# Mutating a nanobody against a putative TrmH family methyltransferase

The target was a putative TrmH family tRNA/rRNA methyltransferase from Peptostreptococcaceae.

Target sequence: MTDENRFVLILDRIQDPGNMGTIIRSAHAAGVDAIVALKGCVDVYNPKVIRSTMGSIFDMNIIHTTQEEALRVLKLKNFDIVSSYLDTNNYYNTVEYNYKTALVIGNEANGINEELVSKSDVLVKIPIYGKAESLNAAISSAILMYEIKKYLV

Starting nanobody, numbered sequentially along the chain: QVQLQESGGGLVQAGDSLRLSCTTSGSTFSDLDMGWFRQAPGEEREFGASISRRGTTKYADSVKGRFTISRDNAKNTVYLQMNSLKAEDTAVYYCAALYYDERSGREPELYWGQGTQVTVSS

Computed backbone of the complex, before any changes:
Amino acid sequence: MTDENRFVLILDRIQDPGNMGTIIRSAHAAGVDAIVALKGCVDVYNPKVIRSTMGSIFDMNIIHTTQEEALRVLKLKNFDIVSSYLDTNNYYNTVEYNYKTALVIGNEANGINEELVSKSDVLVKIPIYGKAESLNAAISSAILMYEIKKYLV
Amino acid sequence: QVQLQESGGGLVQAGDSLRLSCTTSGSTFSDLDMGWFRQAPGEEREFGASISRRGTTKYADSVKGRFTISRDNAKNTVYLQMNSLKAEDTAVYYCAALYYDERSGREPELYWGQGTQVTVSS
């Protein structure tokens, strides 16, 4: 991450290769400056991930690091940490996002770990109007990325 | 089937320069996006630099300004010129080729070389 970065994506244990590839492709399209793949994510260079990126893999800045180091750097560079989290009253489209935003997307089954949640400046959710308990992680990430991008242009 | 052969690694002193080469075979080089990655002991493979089939370059922040990627389509070769080397640049460097064909819809494939060791002593 550099001082010029304003929009970064933090991936906490994204383990499904299809989700990872779709997230990378979506982040590229949304103009995300960097993807931070925390320890525990699927190998972003495995064949299924590559196929799901549809050629975008070399166009994205992808950083592999630990949660501790990522949190340290995010605070040092004055990022607001926004986490997707179901137990909140903040709907994603009611928040005014800051000029420097780090969006956290959590594990498909378990969500975002407790330390990341506790260190987040904002917790947001996407409303579910149907019977489903949650959205697919890649779909959730795309919705959130494009909402946040509105505040960074 | 893309095959990649790296060369040019070795032991150098901090501040030195080194040039890596990667020669490709088994596919049309002009259809490949090329890259250099590196992996230090106990770490995950890290993006270093890439050059698209159209010549567009991209660099990791840690190497920007010190490393230059280039390609020679006549020789089916991609190069990494590494200047102002630091101890932190010590790693195995891997050449990578990304194949995809926008017209055919063929699924993208990423191919790797065997790697070449670069060691920078202080």

All structures and binding effects described here were computed, and none was measured.

## Glu107Asp and Glu109Asp

There was reason to expect that Glu107Asp with Glu109Asp would weaken binding relative to the starting nanobody, the first baseline. In the binder's CDR3, Glu107 had formed a salt bridge with target Arg51, while Glu109 only grazed target Ile50. Aspartate keeps the negative charge but is one carbon shorter, so reach may have mattered. The mutant could not be placed reliably on the target, which left that idea untested, and it was dropped.

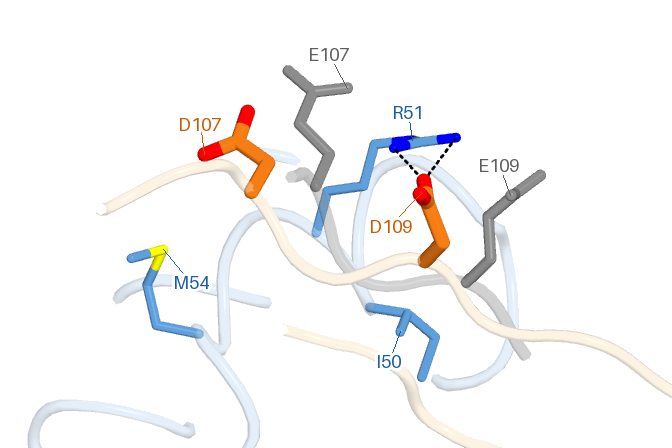
Glu107Asp and Glu109Asp near target Ile50, Arg51 and Met54, with old side chains in gray, new ones in orange and target residues in blue. Only one of the repeated predictions is pictured each time, with dashes for its possible hydrogen bonds; the text goes by what most predictions agree on, which may be fewer bonds.

## Thr56Ser and Leu98Phe

The binder carrying Thr56Ser and Leu98Phe outperformed the baseline in predicted binding. In CDR3, Leu98 had rested on target Gly55, Ile57 and Phe58. In a shifted pose, the larger phenylalanine left Ile57 but added target Ile50, Arg51 and Met54. In CDR2, Ser56 brushed target Phe58 and Asp59, where threonine had made no lasting contact.

Binder Phe47 also gained target Tyr45, while binder Glu107 lost its salt bridge. Broader packing plausibly outweighed that loss, although neither mutation was tested alone. Both were carried forward.

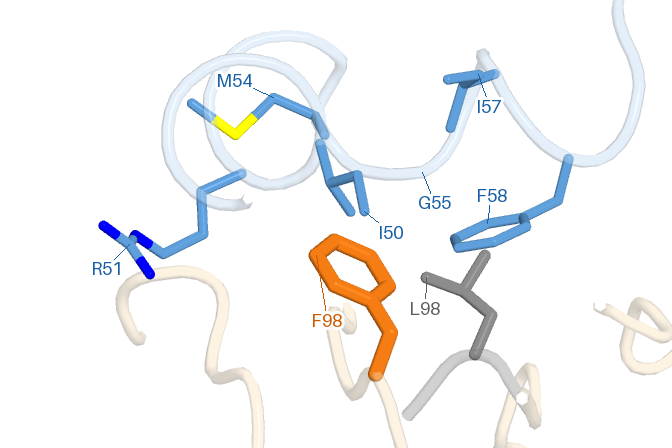
Leu98Phe among target Ile50, Arg51, Met54, Gly55, Ile57 and Phe58.

## Ser50Glu and Lys58Phe

The mutant with Ser50Glu and Lys58Phe showed greatly reduced binding in the prediction. In CDR2, Ser50 and Lys58 had both leaned on target Phe58, and the lysine had hydrogen-bonded to the backbone of target Met60. No trustworthy pose emerged. Glutamate may have crowded a charge against the target's ring, and a phenylalanine side chain could not have supplied the hydrogen bond. The baseline stayed.

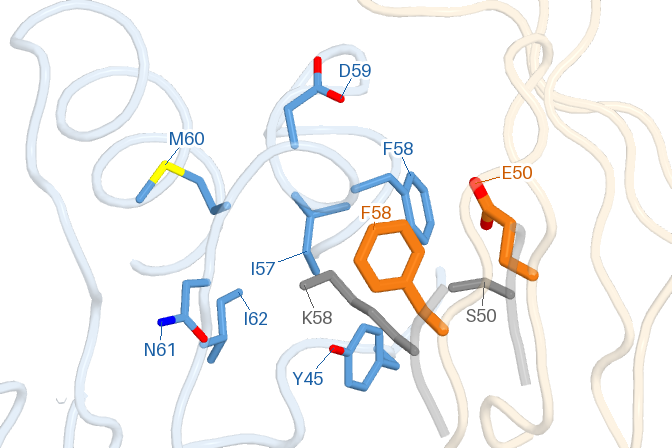
Ser50Glu and Lys58Phe beside target Tyr45 and the stretch from Ile57 to Ile62.

## Asp33Glu

The Asp33Glu mutant was expected to bind more weakly than the baseline. This CDR1 residue touched target Phe58 at either length, but the pose moved: binder Phe47 traded target Tyr45 for Phe58, and binder Phe98 traded target Met54 for Ile57. The extra carbon may have nudged the nanobody into a poorer fit, and aspartate was retained.

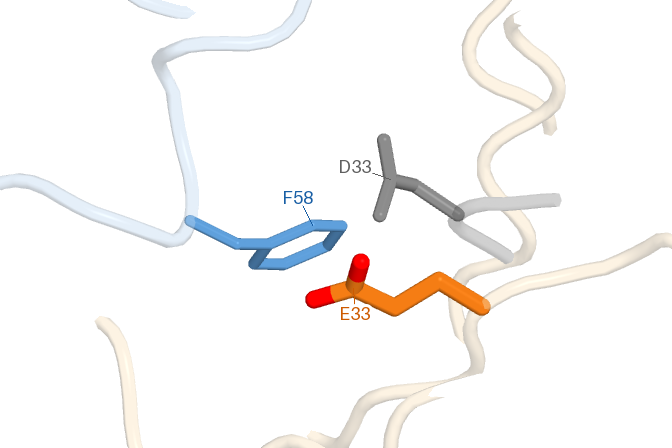
Asp33Glu next to target Phe58.

## Phe98Glu

The modelling suggested that Phe98Glu would make binding neither clearly stronger nor weaker. Glutamate gave up much of the ring's packing but stayed against target Phe58, and it hydrogen-bonded to target Ser56 and the backbone of target Ile57. As the pose shifted, binder Tyr100 gained a hydrogen bond to the backbone of target Met54. Polar contacts apparently compensated for lost nonpolar ones. The baseline kept Phe98.

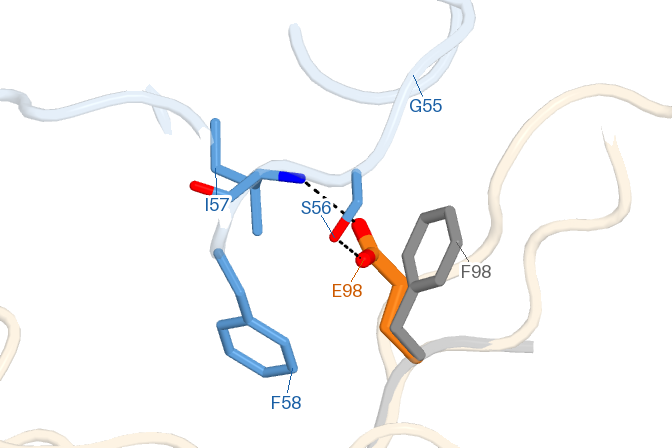
Phe98Glu near target Gly55, Ser56, Ile57 and Phe58, with the old binder laid onto the new pose.

## Lys58Asn

With Lys58Asn, the binder was predicted to outperform the baseline by a wide margin. Asparagine preserved this CDR2 position's hydrogen bond to the backbone of target Met60 and no longer lay against target Phe58. Those contacts alone did not explain so large a gain. One possibility is that a short, neutral amide made the bond at less cost than a flexible, charged lysine, which has to be held still and partly stripped of water. Asn58 joined the baseline.

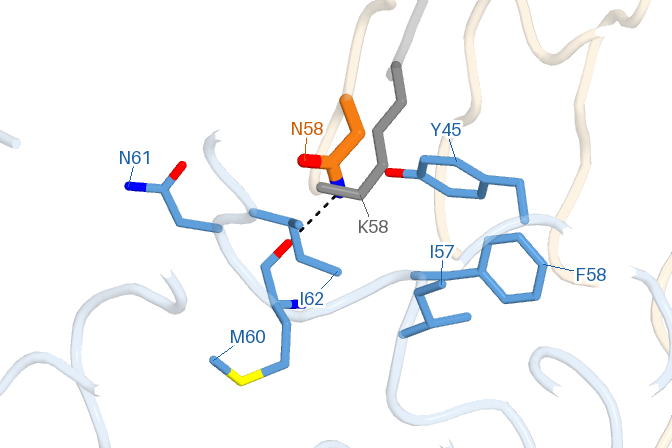
Lys58Asn with target Tyr45, Ile57, Phe58, Met60, Asn61 and Ile62.

## Ser56Asn and Phe98Leu

The mutant combining Ser56Asn and Phe98Leu showed a steep fall in computed binding. Binder Ser56 had been hydrogen-bonded to target Asp59, whereas asparagine found no stable partner. Leu98 held on to target Gly55 and Phe58 but not Ile50, Arg51 or Met54.

The pose shifted, and target Asp59 also lost a hydrogen bond from binder Ser52 and a salt bridge from binder Arg54. Both CDR2 and CDR3 thus seemed to suffer, but the pair could not show which mutation was responsible. Neither was kept.

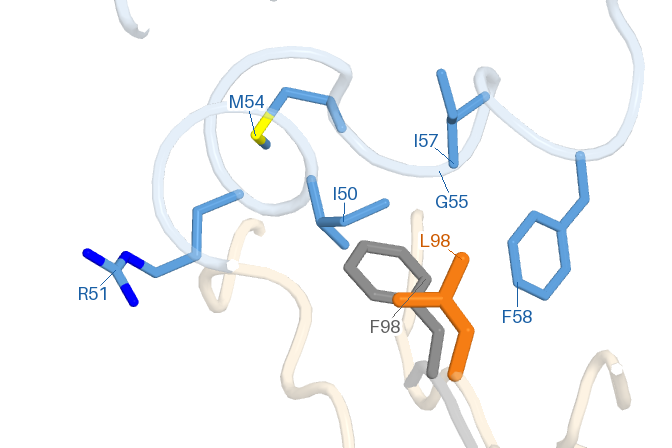
Phe98Leu facing target Ile50, Arg51, Met54, Gly55, Ile57 and Phe58.

## Ser56Thr

One would have expected the Ser56Thr mutant to bind about as tightly as the baseline. Both side chains offered a hydroxyl to target Asp59, and threonine added some packing against it without evident benefit. Because this reversal cost little or nothing, it hinted that Leu98Phe had driven the earlier paired gain. Ser56 remained.

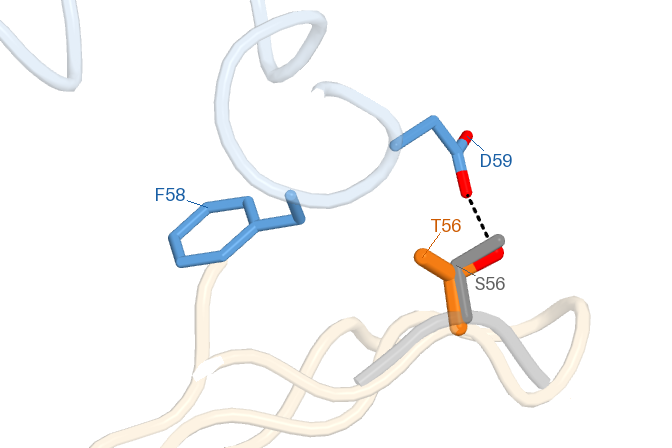
Ser56Thr beside target Phe58 and Asp59.

## Asp33Ile

There were grounds to expect much weaker binding from Asp33Ile. Isoleucine still met target Phe58, but binder Ser52 lost its contacts with target Phe58 and Asp59, and binder Arg54 lost its salt bridge. A hydrophobic residue can look ideal beside an aromatic ring and still disturb its neighbors. Since glutamate had also fared poorly, the compact Asp33 probably suited the space available, and it stayed.

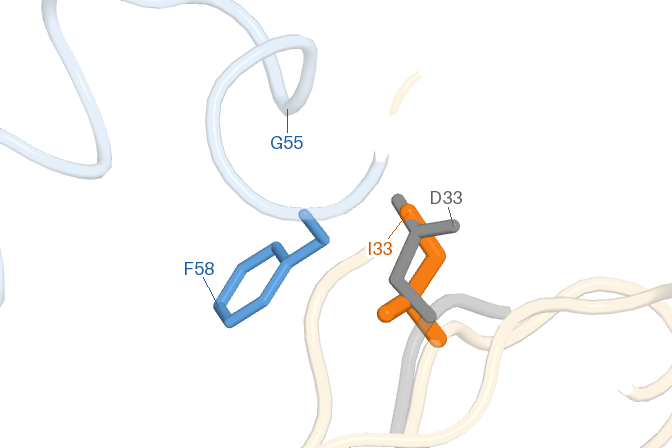
Asp33Ile near target Gly55 and Phe58.

## Asn58Arg and Phe98Leu

The binder bearing Asn58Arg and Phe98Leu fell far short of the baseline in modelled binding. Arginine hydrogen-bonded to the backbones of target Phe58 and Met60, while leucine reached only target Ile57 and Phe58. The pose changed, separating binder Phe47 from target Tyr45 and binder Ser52 from target Phe58 and Asp59. The added backbone bond apparently could not repay these losses, and both mutations were discarded.

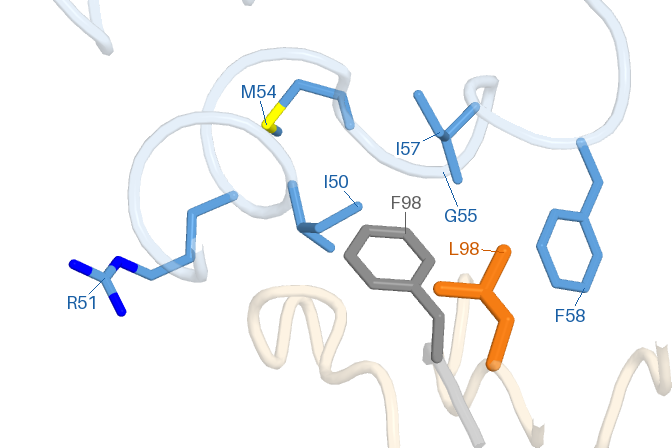
Phe98Leu with target Ile50, Arg51, Met54, Gly55, Ile57 and Phe58.

## Ala96Met

The Ala96Met mutant showed improved predicted binding. Alanine, at the base of CDR3, had made no consistent contact, whereas methionine reached target Phe58. Its long, flexible, nonpolar side chain likely filled unused space beside the ring. Binder Leu110 also gained target Ile50, although binder Ser56 lost its hydrogen bond to target Asp59. Met96 was carried into the new baseline.

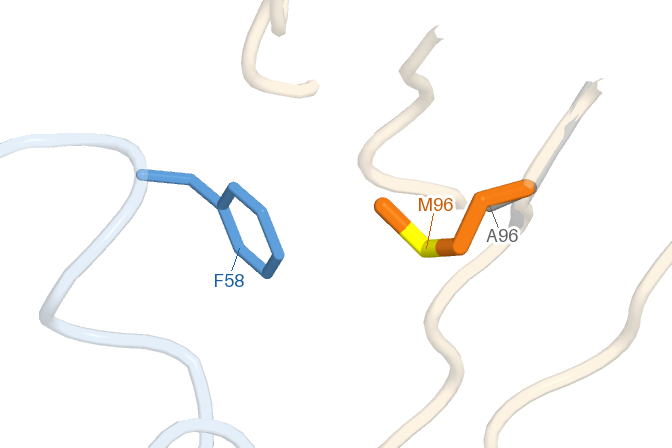
Ala96Met alongside target Phe58.

## Ser52Gln

Compared with this baseline, the Ser52Gln mutant was expected to bind far more weakly. The CDR2 serine had done two jobs, sitting against target Phe58 and hydrogen-bonding to target Asp59. Glutamine managed only a glancing contact with Asp59. It can also donate hydrogen bonds, but was probably too long to do so at such close range. Ser52 was retained.

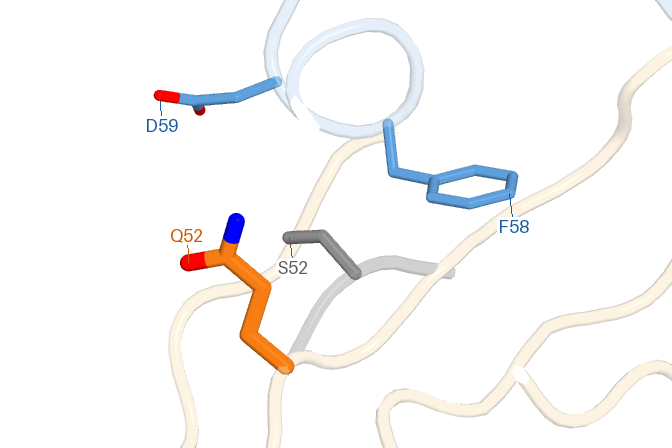
Ser52Gln near target Phe58 and Asp59.

## Ser56Asp

The calculations gave reason to expect that Ser56Asp would weaken binding. Serine now only skimmed target Phe58 and Asp59, but its replacement put a negative charge close to that of Asp59. Repulsion was the likely cause, illustrating how a position that contributes little can still do harm. The mutation was rejected.

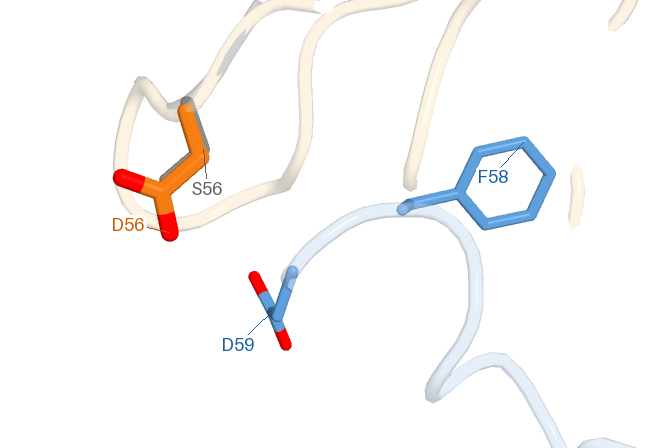
Ser56Asp next to target Phe58 and Asp59.

## Arg54Tyr and Phe98Ile

Carrying Arg54Tyr and Phe98Ile, the binder heavily underperformed the baseline in predicted binding. Arg54 in CDR2 had by now been only loosely in touch with target Asp59, while binder Phe98 had spanned target Ile50, Met54, Gly55 and Phe58. A smaller, branched isoleucine might not have covered that patch, and tyrosine removed a positive charge near the aspartate. Without a dependable pose, both explanations remained guesses. The baseline was unchanged.

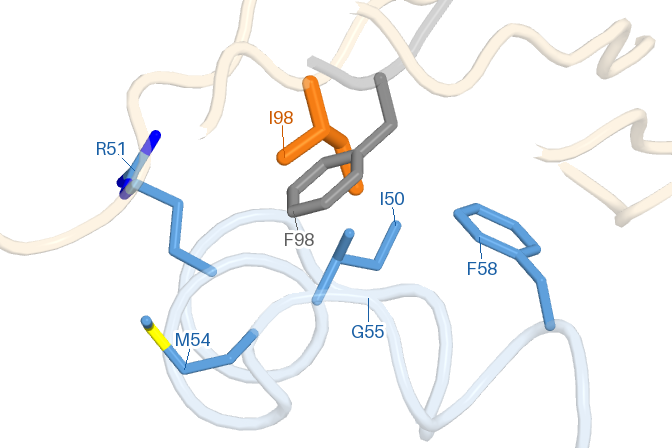
Phe98Ile among target Ile50, Arg51, Met54, Gly55 and Phe58.

## Leu110Ser

The Leu110Ser mutant showed reduced binding in the model. Late in CDR3, leucine had nestled against target Pro47, Ile50 and Arg51, all helical residues. The small, polar serine made no sustained contact, suggesting that this surface needed nonpolar bulk. Leu110 stayed.

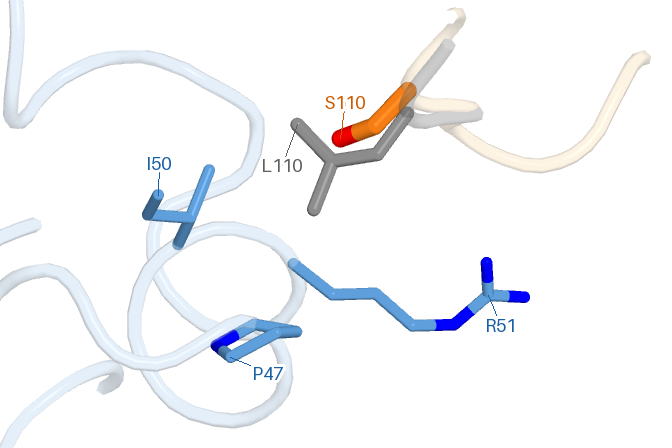
Leu110Ser opposite target Pro47, Ile50 and Arg51.

## Tyr100Ala

The Tyr100Ala mutant was expected to bind roughly as tightly as the baseline. Alanine at this CDR3 position touched target Met54, as tyrosine had. Elsewhere, binder Phe98 gained target Arg51, and binder Glu102 formed a salt bridge with target Arg25. Either the tyrosine ring had added little or the new contacts offset its removal. The mutation was not adopted.

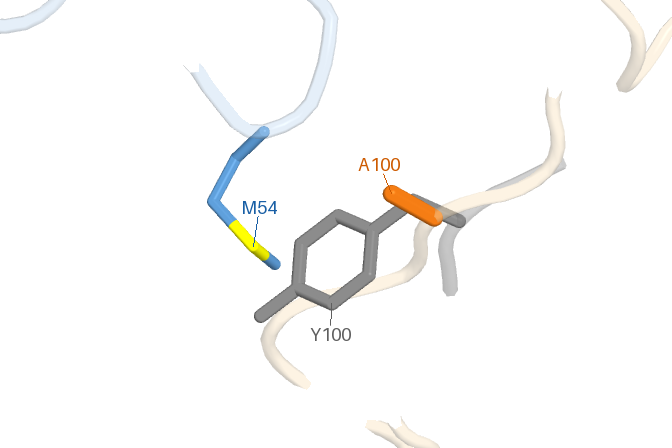
Tyr100Ala beside target Met54.

## Ser52Asp and Leu110Tyr

There was reason to expect that Ser52Asp with Leu110Tyr would weaken binding severely. Aspartate replaced the hydroxyl bonded to target Asp59 with a potentially repulsive charge, and tyrosine may have been too large for leucine's place against target Pro47, Ile50 and Arg51. The modelled complex was too uncertain to confirm either effect, and the pair was dropped.

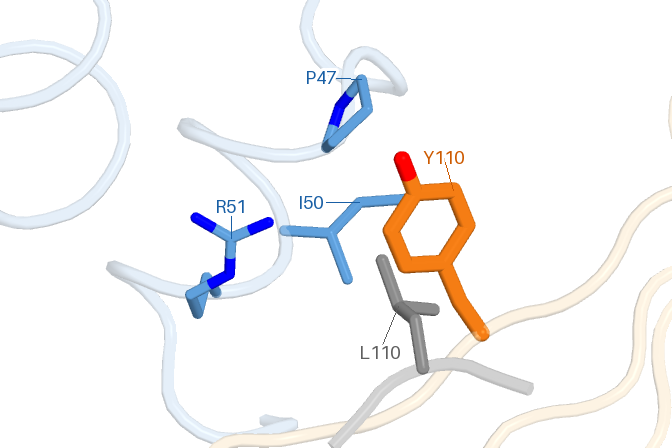
Leu110Tyr near target Pro47, Ile50 and Arg51.

## Ser56Asn

The binder carrying Ser56Asn alone approximately matched the baseline in computed binding. Where serine had made only faint contact, asparagine hydrogen-bonded to the backbone of target Phe58 and lay against target Asp59, for no clear gain. This pointed to Phe98Leu as the likelier cause of the loss when the two were paired, though that earlier baseline lacked Met96. Ser56 was kept.

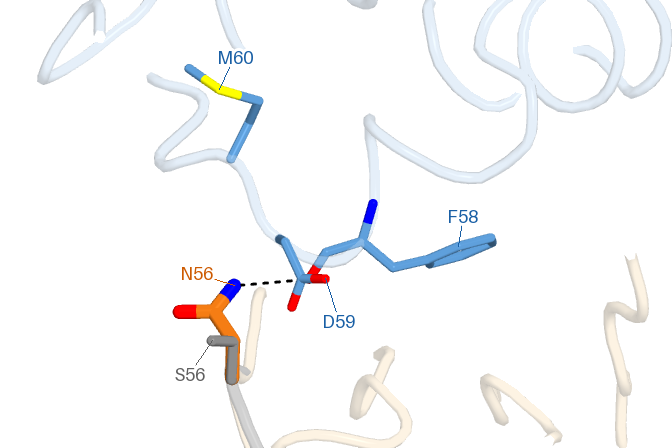
Ser56Asn with target Phe58, Asp59 and Met60.

## The final design

The best design combined Thr56Ser, Lys58Asn, Ala96Met and Leu98Phe. It was predicted to bind far better than the starting nanobody, and its interface was modelled with confidence.

Final sequence: QVQLQESGGGLVQAGDSLRLSCTTSGSTFSDLDMGWFRQAPGEEREFGASISRRGSTNYADSVKGRFTISRDNAKNTVYLQMNSLKAEDTAVYYCMAFYYDERSGREPELYWGQGTQVTVSS

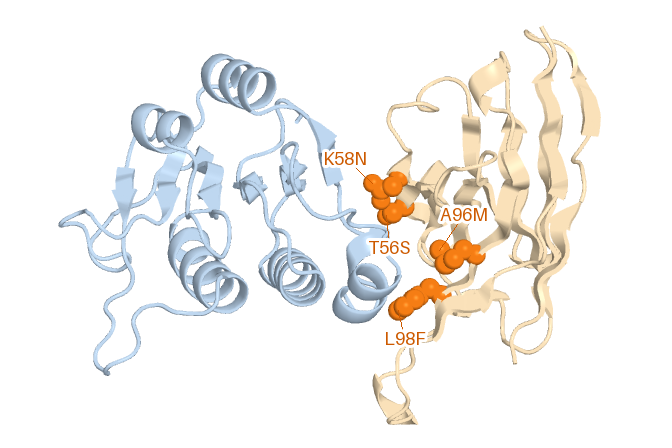
The whole final complex, with the target in pale blue, the binder in pale orange and side chains that differ from the start as orange spheres.

## What this target wanted from a binder

The predictions favored surrounding target Phe58 with compact side chains at binder Asp33, Ser50 and Ser52 and larger nonpolar ones at Met96 and Phe98. Binder Phe98, Pro108 and Leu110 covered the adjoining target surface between Pro47 and Gly55, while framework residues Phe37 and Phe47 met target Tyr45. Glutamate was a workable alternative at binder position 98 before Met96 was added, but paired mutations that introduced leucine or isoleucine there fared badly.

In CDR2, the predictions favored short, neutral hydrogen-bonding residues: Ser52 for target Asp59 and Asn58 for the backbone of target Met60. Binder position 56 accepted serine, threonine or asparagine, and position 100 in CDR3 tolerated alanine.

The predictions argued against placing negative charge near target Asp59, enlarging binder residues 33 or 52, or exchanging binder Leu110 for a small polar residue. An extra hydrogen bond did not by itself ensure better predicted binding, so each new contact had to be weighed against what the rest of the interface lost.